The target is a type VI secretion protein from Betaproteobacteria.

Target sequence: MQVLALCLAVGGCSMFKPSIKLSSVSFSVASQANDDTPIPIDLVVVDDEELLKKLLALPASQWFEQRAQLQRDFPQALYVWSKELVPGQRLDVADAPVKGRRGAVVLVYAGYSSPGMHRLRLDQQKNVILYLDSQDVRWVSGD

Starting nanobody binder, numbered sequentially along the chain: DVQLQASGGGSVQAGGSLRLSCVASQNVSDFSWVGWYRQVPGSQRERVALIWKGKKIYAGSVEGRFTISRDNAKNSIYLQMNNLKPEDSAVYYCRANRYIGYWGQGTQVTVSS

All structures and effects on binding are computed predictions, presumably reasonable but not measured.

## Design 1: W52→K and I57→L

In the binder's CDR2, W52 packs against target P38, E84, L85 and V86 and hydrogen-bonds to E84, while I57 has no stable contact. With both mutated, predicted binding is much weaker, and no reliable pose emerges. Neither mutation can be blamed individually. The starting sequence remains the baseline.

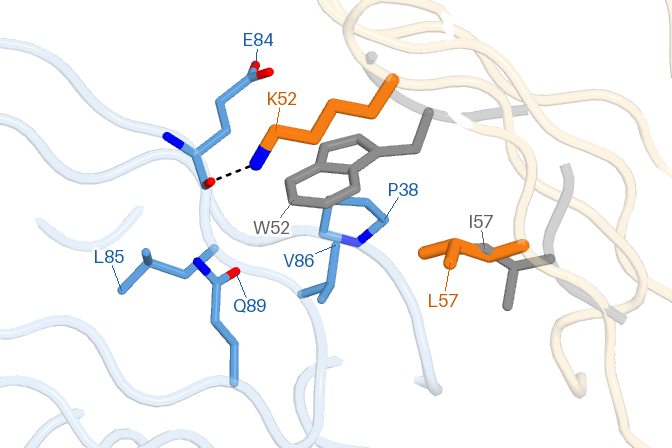
W52→K and I57→L near target P38, E84, L85 and V86, with old side chains gray, new ones orange and target residues blue. In every panel, a dashed line is a polar contact in that particular model; some don't hold up in repeat predictions, and the text doesn't count them.

## Design 2: F31→M and V34→T

Neither of these CDR1 residues touches the target consistently. The predicted effect is positive, and this design becomes the baseline.

The new residues make no lasting contact either, but the pose shifts. Binder Y37 moves its hydrogen bond from the backbone of target D36 to that of D35, and binder L50 settles against T37. Binder S32 loses its bond to E84, and W33 leaves P38. The benefit is probably indirect, perhaps through the shape of CDR1, and belongs to the pair.

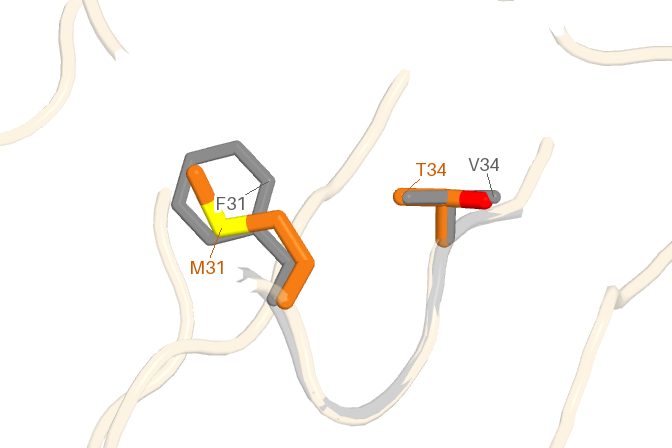
The binder mutations F31→M and V34→T.

## Design 3: L50→R

L50, in the binder's CDR2, rests against target T37. Arginine makes predicted binding far weaker and leaves the pose uncertain. A long, charged side chain probably fits this packing site poorly, even with acidic target D36 nearby.

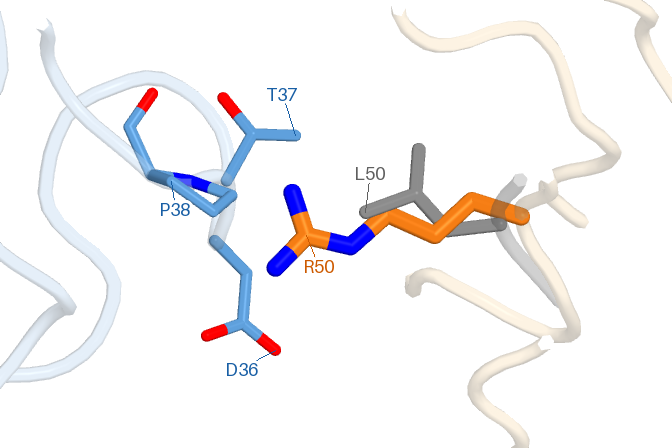
L50→R beside target D36, T37 and P38.

## Design 4: W33→F and K53→H

Binder W33 packs against target T37, and binder K53 lies against E84, forming a salt bridge. The predicted effect is strongly negative, with no dependable pose. Phenylalanine offers a smaller ring and histidine is mostly uncharged, so lost packing, lost charge or both may be responsible.

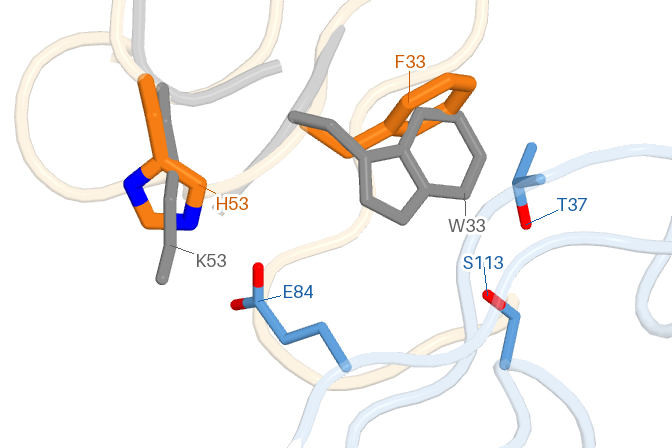
W33→F and K53→H with target T37, E84 and S113.

## Design 5: I100→Y

I100, in the binder's CDR3, only grazes target S61, S113, S114 and P115. With tyrosine, predicted binding is much weaker and the binder cannot be placed reliably. Light contact need not mean spare room: the ring may crowd the target loop or distort CDR3.

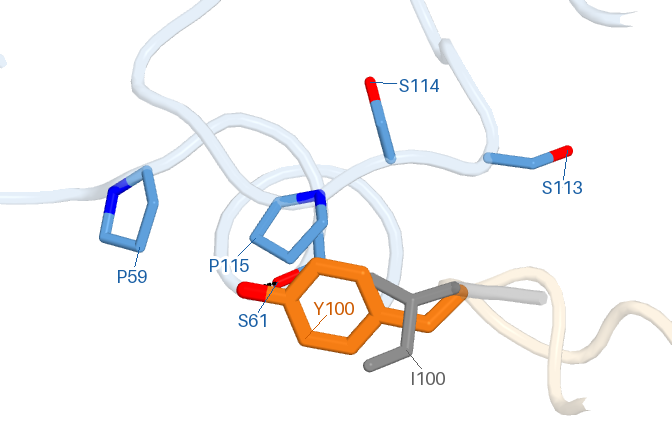
I100→Y near target S61, S113, S114 and P115.

## Design 6: L50→V

This mutation shortens the binder leucine that touches target T37. Predicted binding is weaker. Valine makes no consistent contact, and the pose shifts: binder Y37 returns from target D35 to D36, S32 and W33 regain their starting contacts, and W52 stops packing on E84. Leucine's reach apparently helps hold the baseline's pose.

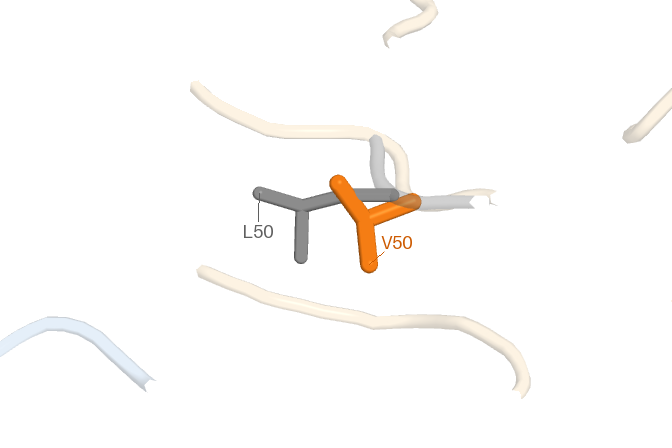
The binder mutation L50→V.

## Design 7: L50→T and Y99→T

Binder L50 contacts target T37, while Y99 in CDR3 lies against the helical target residues S61, F64 and E65. Two threonines give a large negative predicted effect and no trustworthy pose. Both remove nonpolar surface, a plausible cause, though their shares cannot be separated.

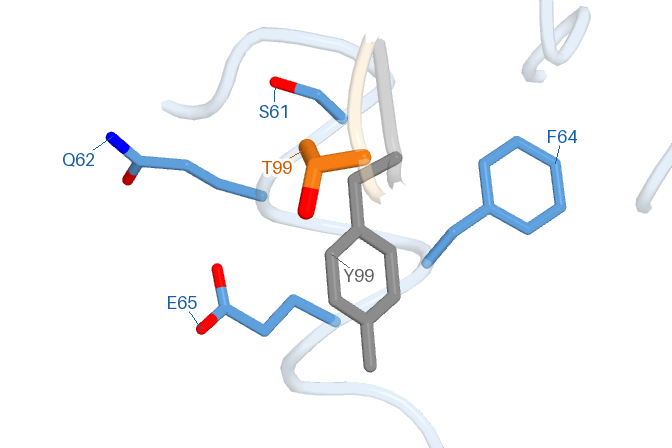
Y99→T facing target S61, F64 and E65.

## Design 8: D30→S

D30, in the binder's CDR1, has no regular contact with the target. The predicted effect of serine is negative. It makes no contact either, and elsewhere binder R95 stops packing against target D35. The contacts do not explain how this mutation acts.

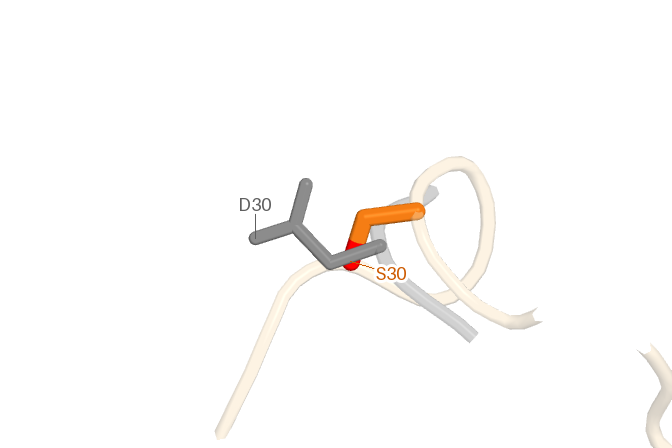
The binder mutation D30→S.

## Design 9: I100→Q and G101→S

Binder I100 brushes the target loop at S113 to P115, and G101 forms a backbone-to-backbone hydrogen bond with target S113. Predicted binding becomes far weaker, without a reliable pose. Glycine allows close approaches and backbone angles that serine may not, but the polar glutamine could also be the cause.

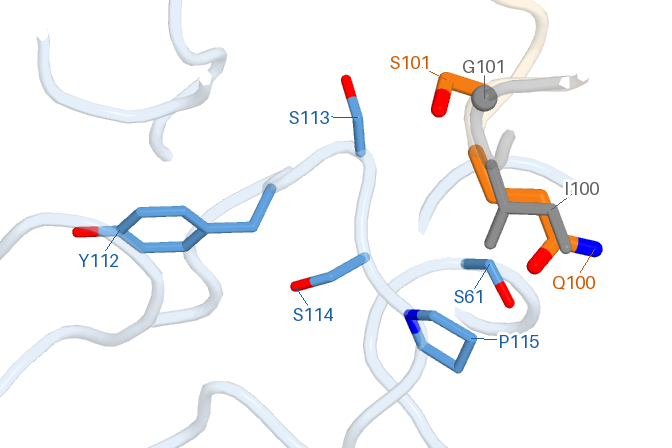
I100→Q and G101→S beside target Y112, S113, S114 and P115.

## Design 10: W52→F

In the baseline, binder W52 packs against target P38 and E84. Phenylalanine gives weaker predicted binding.

The new ring keeps both contacts and adds target V86. As the pose shifts, binder S32 and W33 gain hydrogen bonds to E84, but binder Y37 and R47 lose theirs to the backbone of target D35 and D36, respectively. Those losses may outweigh the gains.

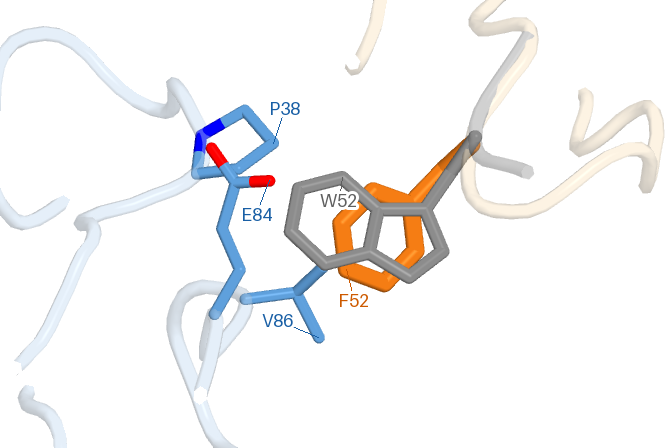
W52→F with target P38, E84 and V86.

## Design 11: N97→Y

N97, in the binder's CDR3, hydrogen-bonds to target S113. The predicted effect of tyrosine is strongly negative, and no convincing pose is found. Its bulky ring probably cannot reproduce a bond made by a short amide.

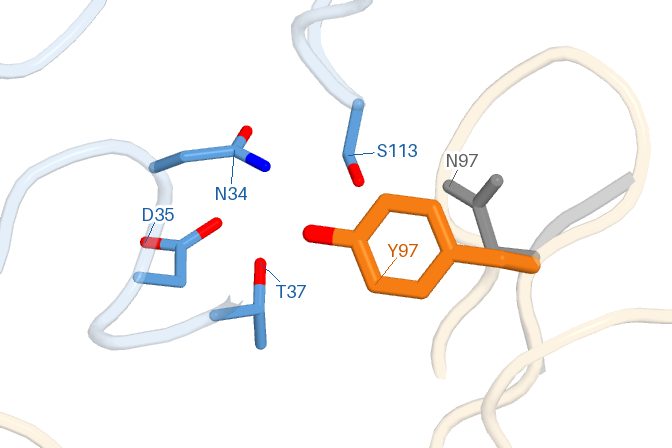
N97→Y near target D35, T37 and S113.

## Design 12: W33→H and W52→M

These binder tryptophans pack against the target, W33 on T37 and W52 on P38 and E84. Replacing both yields much weaker predicted binding and an unresolved pose. Losing the large ring at position 33 would fit design 4, but neither design tests that loss alone.

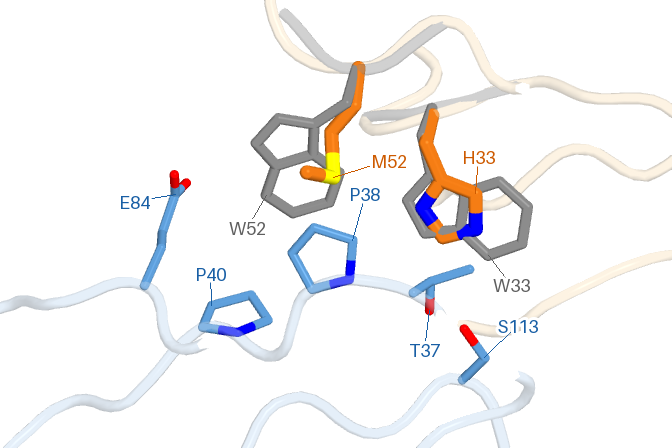
W33→H and W52→M with target T37, P38 and E84.

## Design 13: I100→G and G101→A

The mutations remove binder I100's light contacts and add a methyl group to G101, whose backbone bonds to target S113. The predicted effect is large and negative, and the binder's placement is uncertain. As in design 9, either mutation could upset the way CDR3 meets the target loop.

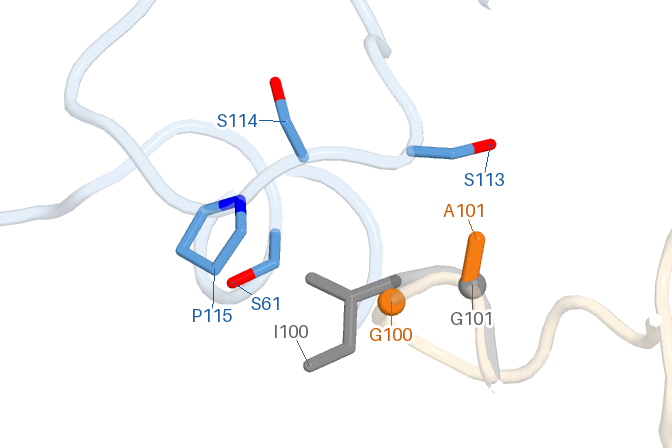
I100→G and G101→A beside target S113, S114 and P115.

## Design 14: N97→T and Y99→I

Binder N97 bonds to target S113, and Y99 covers target S61, F64 and E65. Predicted binding is far weaker, with no credible pose. Threonine may be too short for the hydrogen bond, or isoleucine a poor substitute for a flat ring against the helix.

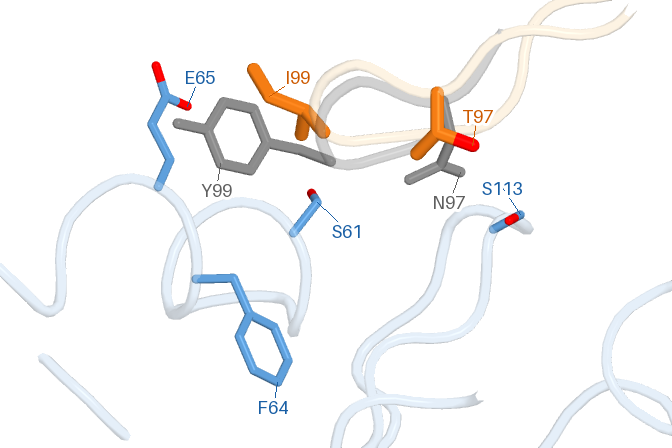
N97→T and Y99→I with target S61, F64, E65 and S113.

## Design 15: W52→K

The binder tryptophan touching target P38 and E84 becomes lysine. Predicted binding is much stronger, and this design becomes the baseline.

K52 forms a salt bridge with E84, while binder K53 loses its own. Binder W33 now packs against P38 and E84 and hydrogen-bonds to E84, although R95 stops packing on target D35. Lysine probably complements the acidic side chain while leaving room for W33.

Design 1 contains the same mutation, but with I57→L and without F31→M and V34→T. Either difference could explain the opposite outcome.

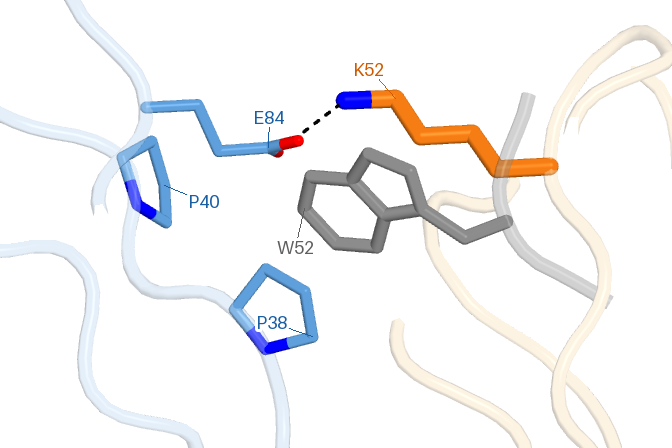
W52→K with target P38, P40 and E84.

## What the predictions favor

The best design is design 15, carrying F31→M, V34→T and W52→K. Its modelled interface is confident, and its predicted binding is much stronger than the starting nanobody's.

Final sequence: DVQLQASGGGSVQAGGSLRLSCVASQNVSDMSWTGWYRQVPGSQRERVALIKKGKKIYAGSVEGRFTISRDNAKNSIYLQMNNLKPEDSAVYYCRANRYIGYWGQGTQVTVSS

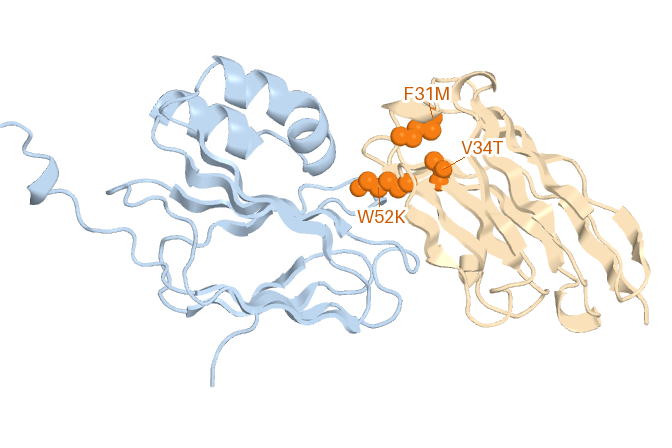
The final complex, with the target pale blue, the binder pale orange and the mutated side chains as orange spheres.

The predictions favor positive charges facing the target's acidic residues: binder K52 pairs with E84, R47 with D36 and R95 with D35. Binder Y37 and R47 also hydrogen-bond to the backbone of D35 and D36. The framework residues Y37 and R47, like R95, are never mutated, so their importance is inferred from the model.

Target T37 and P38 appear to suit nonpolar packing from binder W33, L50 and I57, and the helix at target F64 suits the aromatic Y99. Near target S113 and P115, the favored binder residues are a short amide at 97, isoleucine at 100 and glycine at 101. Support for W33, I57, Y99 and G101 comes only from contacts and paired mutations.

The predictions disfavor arginine or valine at binder position 50, phenylalanine at 52 and tyrosine at 97 or 100. Positions away from the target also deserve care: D30→S weakens predicted binding, whereas M31 and T34 together strengthen it.